Mutations in a nanobody modelled against a G3E family GTPase

The starting design was a 124-residue nanobody (VHH) that had no reliably predicted position on its target, a G3E family GTPase sequence from Gemmiger formicilis. No binding was measured; all structures and outcomes came from computational prediction.

Target sequence: MFTSWGHETAHKYSHDELESILTTLDSGEYGAVLRAKGIVDGGDTWYEFDMVPGEHEIRTCGPDVTGKVCVIGSQLKEHEVEELFHA

Starting design: QVQLVESGGGLVQAGDSLRLACAASGIPIDILPIGWFRQAPGKEREYIARISPDGSSTYYADSVKGRYTISRDNAKNTAYLQMNSLKPEDTANYYCAAAILELPLRATSDYDYWGQGTQVTVSS

Predicted starting complex, target first:
Amino acid sequence: MFTSWGHETAHKYSHDELESILTTLDSGEYGAVLRAKGIVDGGDTWYEFDMVPGEHEIRTCGPDVTGKVCVIGSQLKEHEVEELFHA
Amino acid sequence: QVQLVESGGGLVQAGDSLRLACAASGIPIDILPIGWFRQAPGKEREYIARISPDGSSTYYADSVKGRYTISRDNAKNTAYLQMNSLKPEDTANYYCAAAILELPLRATSDYDYWGQGTQVTVSS
Repeated sequence: MFTSWGHETAHKYSHDELESILTTLDSGEYGAVLRAKGIVDGGDTWYEFDMVPGEHEIRTCGPDVTGKVCVIGSQLKEHEVEELFHA
Repeated sequence: QVQLVESGGGLVQAGDSLRLACAASGIPIDILPIGWFRQAPGKEREYIARISPDGSSTYYADSVKGRYTISRDNAKNTAYLQMNSLKPEDTANYYCAAAILELPLRATSDYDYWGQGTQVTVSS
């Protein structure tokens, strides 16, 4: 059974921080993740990310009003995912 | 693996109605906003409608407002586009799409999963 966890966030993410978050999601530690996607404030630039099992991509992009993240998966540990993203 | 498959297209006369279906597999659509787009020959892909995951919010492009109705049946994992009072200018390939993020959802780049399309041809 798939569920989604989604959040708007004002947190500013570095590239290294996003890399670490996505690698952690891919480990299965917080549930079986099907997809993770977001557009977030990186401070000097904005990032968009896209993750599927076994691979992910982080790209620079134009700014938005607020950061948005979503994780879709089964048996998601949503509280831990929220803490992982500092949401 | 997530898949969207459109059906219900065909050749009809002006003034007729058609109901398109968008059947999803690999993910329950009750967690995804769904949109419909169309593309006439030689034209850009045109946003026409979208529906929120729970069905509480719907939006329509002016070109179809009042004639088209988007709906969803989450128990069947299917979204629908009811098209009434069809005109020759409605002739196009119709695509359903699903999004992960709650963006404005009016641009093709806002959507993450796409069907292969179903052709609707309206003769005068």

Residues were numbered sequentially along each chain, without an antibody numbering scheme. Each variant was built on, and compared with, the best design so far, called the baseline.

Methionine in place of the binder's Ile100, with arginine in place of Ala107, both in the CDR3 loop, strengthened predicted binding. The nanobody now had a defined position, with Met100 lying against target strand residues Arg35, Ala36, Lys37, Cys70 and Ile72, while Arg107 made no lasting contact. Flexible, unbranched methionine may have fitted this surface better, although neither mutation was tested alone. Both entered the baseline.

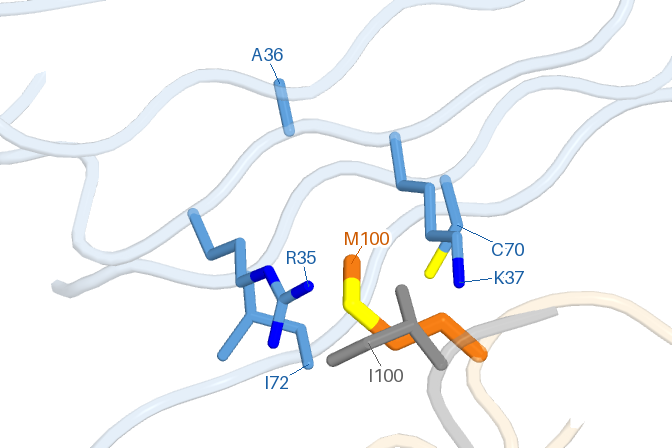
Methionine in place of Ile100 near target Arg35, Lys37, Cys70 and Ile72, with the old side chain gray, the new one orange and target residues blue. Dashes in these pictures mark polar contacts in a single prediction; the text counts only contacts that most of the models share.

With tryptophan in place of Gly26 in CDR1, predicted binding was stronger than the baseline's. Both residues formed the same backbone hydrogen bond with target Phe2, and the binder's Ile27 lost its contact with target Ile72, so the contacts did not explain the gain. Trp26 was kept.

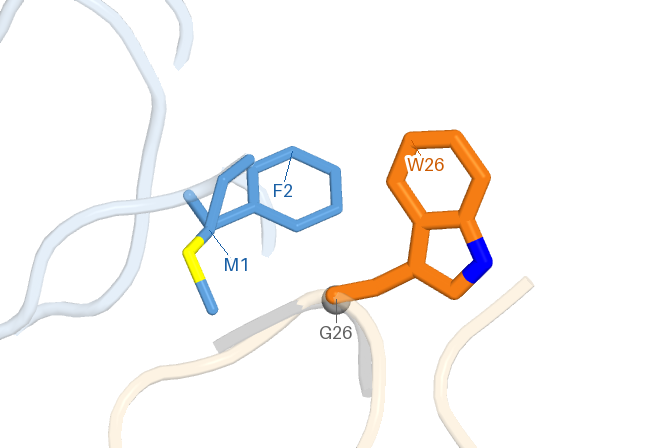
Tryptophan in place of Gly26, beside target Met1 and Phe2.

Substituting valine for Leu101 and serine for Asp112 in CDR3 greatly reduced predicted affinity. Leu101 had rested on target Lys37, Gly38, Lys68 and Val69, and Asp112 had formed salt bridges with target Arg35 and Lys37. With one side chain shortened and the other uncharged, the binder could no longer be placed reliably. Either loss might have sufficed.

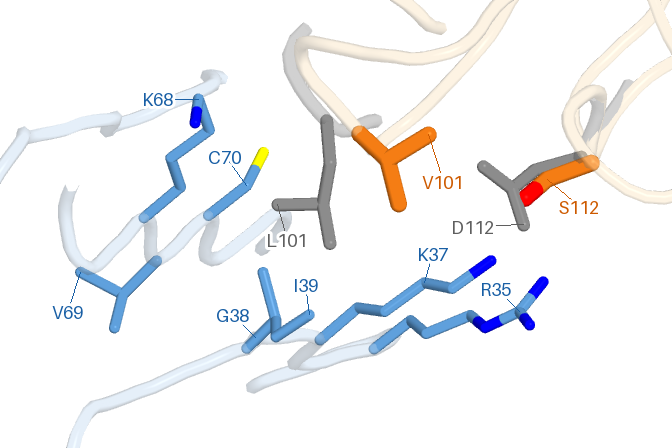
Valine in place of Leu101 and serine in place of Asp112, overlaid on the baseline pose near target Arg35, Lys37 and Val69.

Glycine in place of Leu32 in CDR1, with lysine in place of Glu102 in CDR3, sent predicted binding sharply down. Position 32 lost a faint contact with target Cys70, while Lys102, like the glutamate, only grazed target Lys68. The binder's Pro28, Ile31 and Tyr113 also came away from target Thr3, Trp5 and Ile72, respectively. A looser CDR1 or repulsion between the lysines could have been responsible.

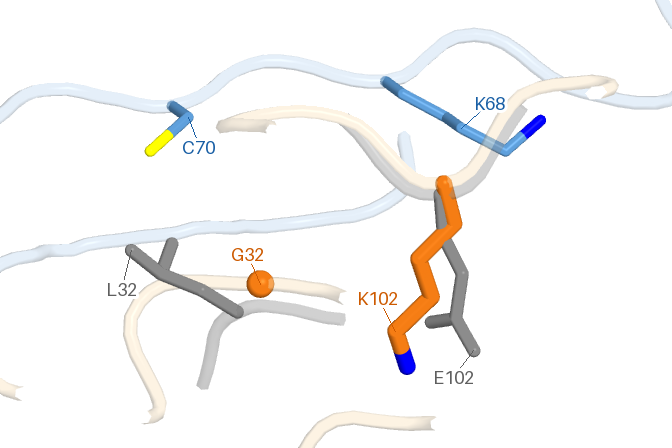
Lysine in place of Glu102 and glycine in place of Leu32, with target Lys68 and Cys70.

The effect of aspartate in place of Ile27 and asparagine in place of Pro28 was to weaken predicted binding severely. The original CDR1 residues had lain against target Phe2 and Thr3, respectively, whereas the variant had no dependable pose. Exchanging two nonpolar side chains for polar ones probably spoiled this packing.

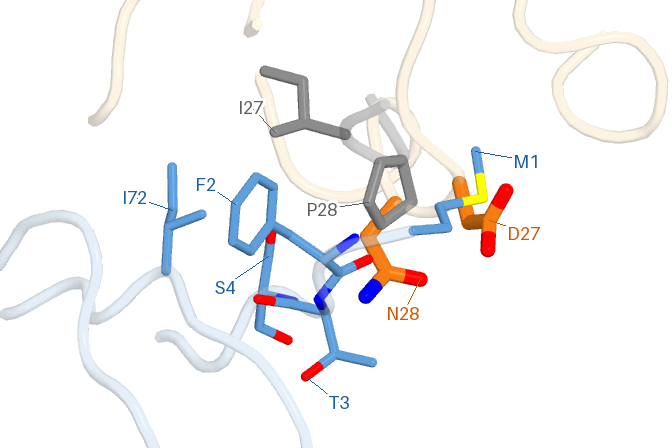
Aspartate in place of Ile27 and asparagine in place of Pro28, overlaid on the baseline pose near target Phe2 and Thr3.

Against the baseline, tyrosine in place of Ile27 was predicted to bind far more weakly. Isoleucine had nestled against target Phe2, but with tyrosine the model found no convincing arrangement. Although aromatic rings often pack together well, this site seemed to need something more compact.

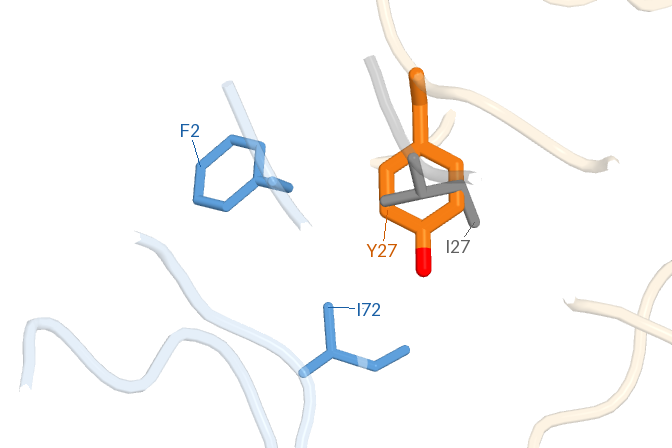
Tyrosine in place of Ile27, with target Phe2 and Ile72.

Substituting asparagine for Ile27 greatly reduced modelled affinity. Asn27 only brushed target Phe2. The binder's Val2 lost its packing on Phe2, Trp26 its hydrogen bond to that residue, and Pro28 its contact with target Thr3. Since asparagine is similar in size but polar, the nonpolar surface of Ile27 appeared to hold this whole patch together.

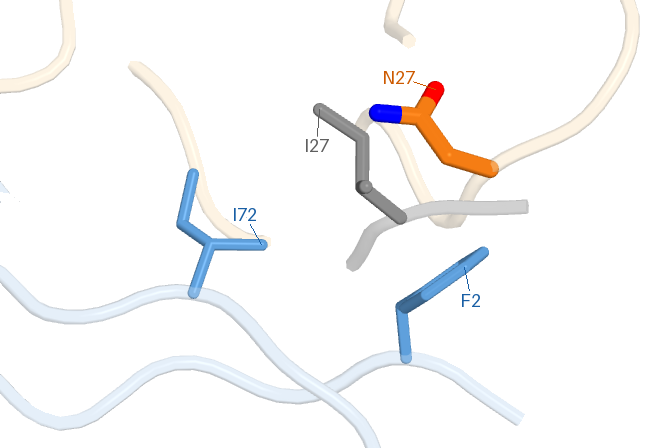
Asparagine in place of Ile27, with target Phe2 and Ile72.

With tyrosine in place of Leu101 and glutamine in place of Glu102, predicted binding fell steeply. Leucine's seat on target Lys37, Gly38, Lys68 and Val69 and glutamate's slight contact with Lys68 gave way to an uncertain pose. The ring may have been too bulky, though its effect was not separated from that of the lost charge.

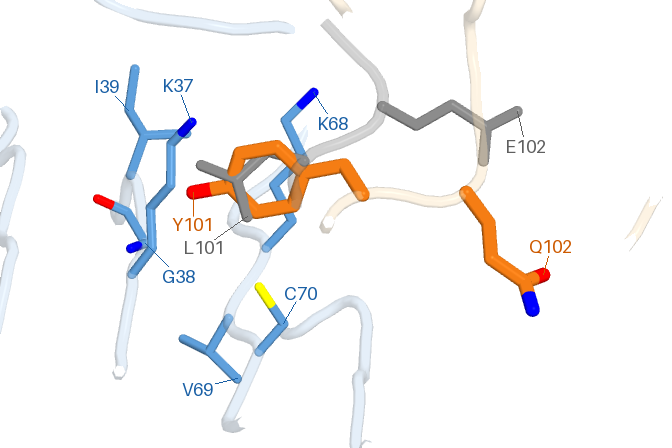
Tyrosine in place of Leu101 and glutamine in place of Glu102, near target Lys37, Lys68 and Val69.

Lysine in place of Pro28, together with aspartate in place of Leu101, weakened predicted binding greatly. Proline had touched target Thr3 and leucine the patch around target Gly38 and Val69, but the variant could not be positioned with confidence. Despite the nearby target lysines, a short, charged side chain was probably a poor replacement for leucine's hydrocarbon.

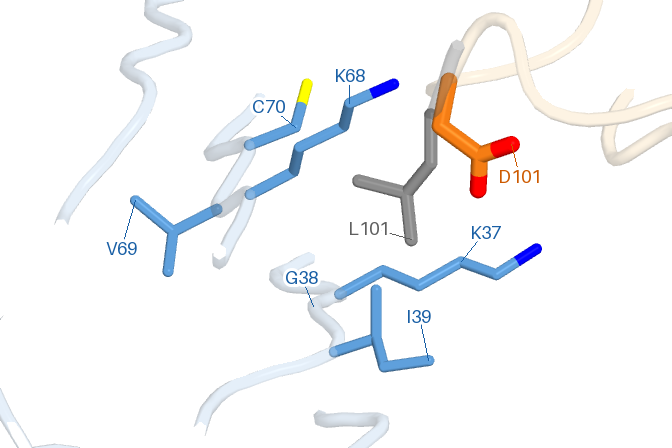
Aspartate in place of Leu101, near target Lys37, Gly38, Lys68 and Val69.

Compared with the baseline, asparagine in place of Asp112 gave far weaker predicted binding. Aspartate had paired with target Arg35 and Lys37, and without it no reliable pose remained. Asparagine has nearly the same shape but no charge, so this single mutation pointed to the salt bridges as an anchor.

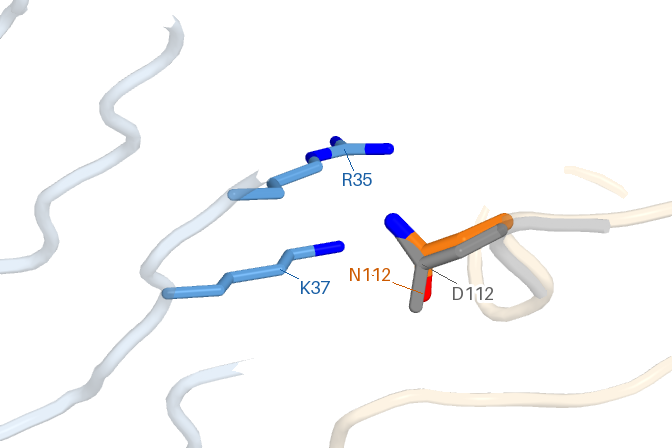
Asparagine in place of Asp112, overlaid on the baseline pose beside target Arg35 and Lys37.

Substituting lysine for Pro28 and methionine for Ile34, both in CDR1, enhanced predicted affinity. Where proline had touched target Thr3, Lys28 lay against target Met1 and formed a backbone hydrogen bond with target Phe2, and the binder's Ile27 regained target Ile72. Position 34 had no persistent target contact before or after. Unlike proline, lysine has a backbone NH to donate, which may have helped, though Met34 could have acted indirectly. Both were carried forward. The tolerance of Lys28 here suggested that Asp101 had caused the loss when those two were combined.

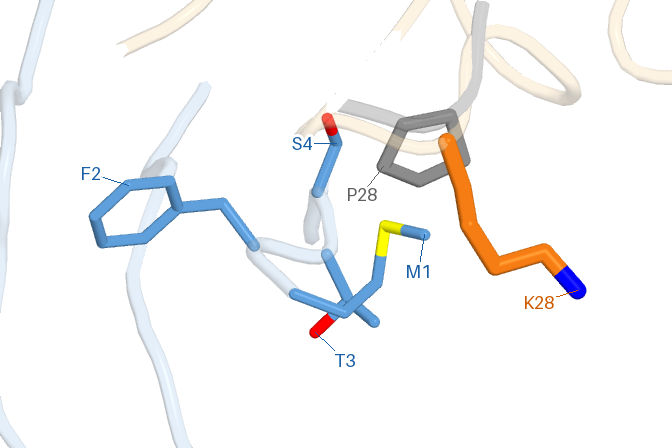
Lysine in place of Pro28, with target Met1, Phe2 and Thr3.

With glycine in place of Trp26, glutamine in place of Leu103 and valine in place of Arg106, predicted binding went down. Gly26 kept the backbone bond to target Phe2. In CDR3, Gln103 grazed target Ile39 but no longer Asp64, position 106 stayed clear of the target, and Leu101 gained contact with Ile39. These small shifts offered no clear cause, although the decline agreed with the earlier preference for Trp26.

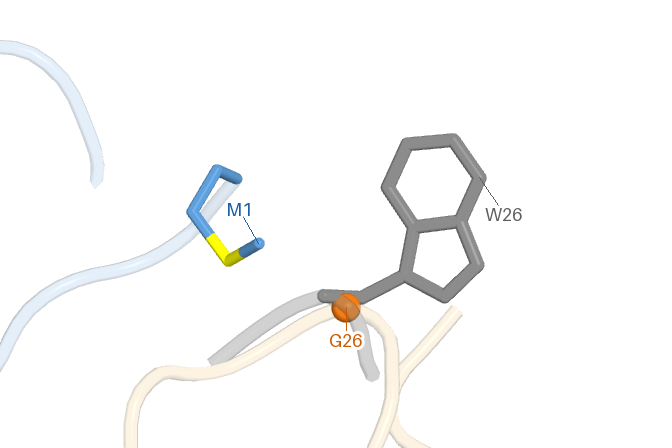
Glycine in place of Trp26, beside target Met1.

The effect of phenylalanine in place of Leu103 was to weaken predicted binding substantially. Leucine had lightly touched target Ile39 and Asp64, whereas the ring settled on target Lys68. Firmer contact at this position brought no benefit, perhaps because the larger side chain disturbed the fit of the loop.

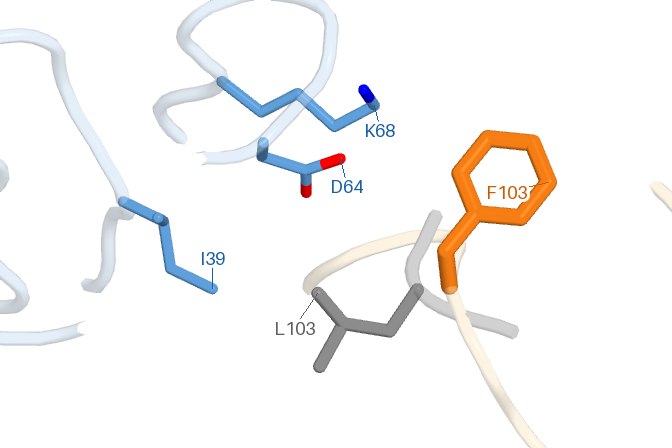
Phenylalanine in place of Leu103, with target Ile39, Asp64 and Lys68.

Relative to the baseline, glutamine in place of Leu101 gave much weaker predicted binding. It still lay on target Lys37 and Gly38 but lost Lys68 and Val69. The polar amide apparently could not cover both strands as leucine's branched, nonpolar tip had.

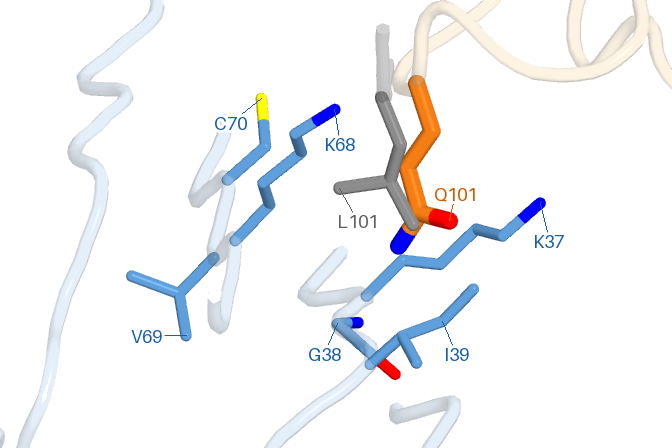
Glutamine in place of Leu101, near target Lys37, Gly38, Lys68 and Val69.

Substituting tryptophan for Met100 greatly reduced predicted affinity. Methionine had fitted among target Arg35, Ala36, Lys37, Cys70 and Ile72, but with tryptophan the binder's position became uncertain. The rigid double ring was probably too large for a site that suited a slender chain.

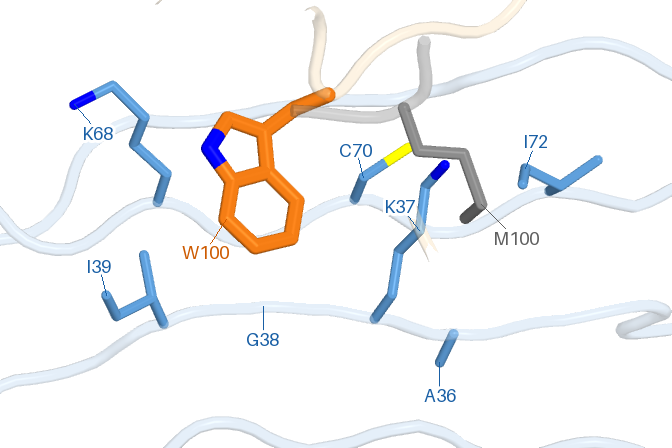
Tryptophan in place of Met100, near target Ala36, Lys37, Cys70 and Ile72.

With histidine in place of Ile31 in CDR1, and asparagine in place of both Glu102 and Pro104 in CDR3, predicted binding rose sharply. Ile31 had lain against target Ser4 and Trp5, whereas His31 only skimmed Ser4. Position 102 still grazed target Lys68, and position 104 still had no regular contact. The contacts therefore did not account for the gain, which may have involved loop conformation and could not be assigned to one mutation. All three joined the baseline.

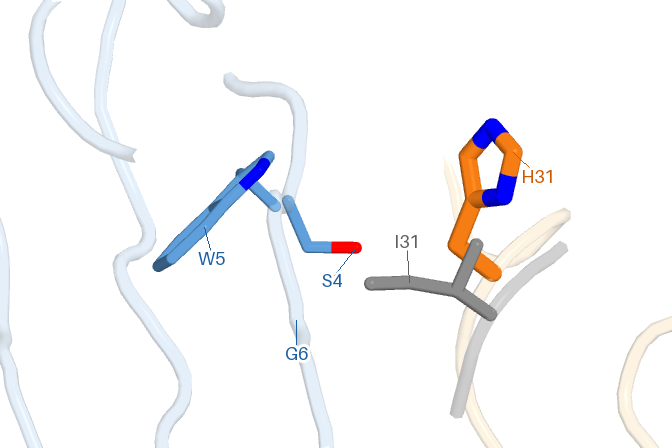
Histidine in place of Ile31, with target Ser4, Trp5 and Gly6.

Glutamate in place of Leu101 weakened predicted binding greatly. Like glutamine, it kept target Lys37 and Gly38 and gave up Lys68 and Val69. A new hydrogen bond to the backbone of target Ile39 evidently did not repay the lost packing and the likely cost of partly burying a charge.

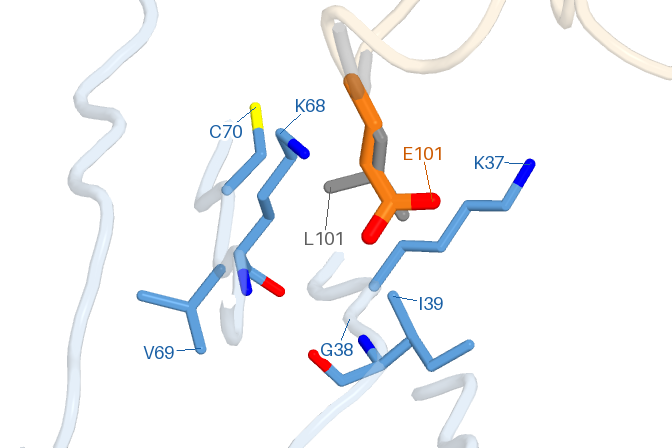
Glutamate in place of Leu101, near target Lys37, Gly38, Ile39 and Val69.

Against the baseline, glutamate in place of both Trp26 and Met100, with tryptophan in place of Leu101, gave far weaker predicted binding. No trustworthy pose remained to support the backbone bond from position 26 to target Phe2 or the packing of positions 100 and 101 on the target strands. Charge at 100 and bulk at 101 were both plausible causes.

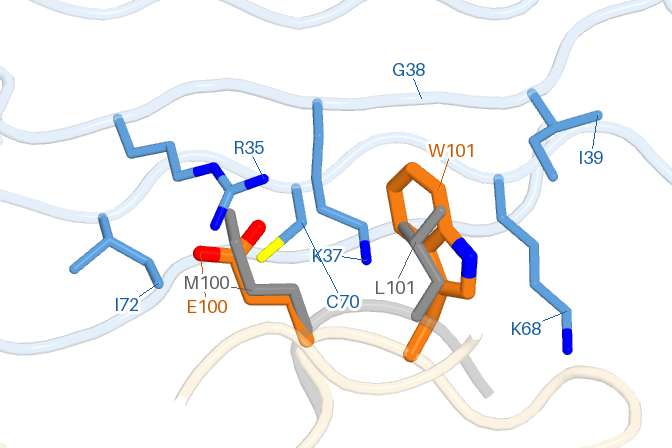
Tryptophan in place of Leu101 and glutamate in place of Met100, near target Arg35, Lys37, Lys68 and Cys70.

The best design overall carried Trp26, Lys28, His31, Met34, Met100, Asn102, Asn104 and Arg107. Its interface was modelled with confidence, and its predicted binding was far stronger than that of the starting design.

Final design: QVQLVESGGGLVQAGDSLRLACAASWIKIDHLPMGWFRQAPGKEREYIARISPDGSSTYYADSVKGRYTISRDNAKNTAYLQMNSLKPEDTANYYCAAAMLNLNLRRTSDYDYWGQGTQVTVSS

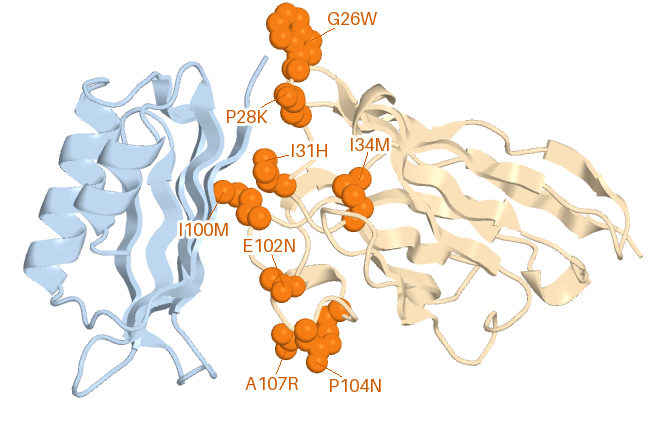
The whole final complex, with the target pale blue, the binder pale orange and side chains that differ from the start as orange spheres.

On the target's strands, the predictions favored two nonpolar CDR3 side chains of moderate size: methionine at 100, against Arg35, Ala36, Lys37, Cys70 and Ile72, and leucine at 101, against Lys37, Gly38, Lys68 and Val69. Beside them they favored a negative charge at binder position 112, paired with target Arg35 and Lys37, while the binder's Tyr113 rested on target Ile72.

At the target's N-terminus, they favored isoleucine at binder position 27, packed on Phe2 and Ile72, with framework Val2 also against Phe2. Binder positions 26 and 28 supplied backbone hydrogen bonds to Phe2. Tryptophan was preferred at 26 for reasons the contacts did not reveal, and lysine at 28 added packing on target Met1.

The predictions argued against polar or aromatic residues at binder position 27, tryptophan at 100, phenylalanine at 103 and removal of the charge at 112. Every variant that replaced Leu101 fared much worse, with the clearest evidence against glutamine and glutamate, which were each tested alone.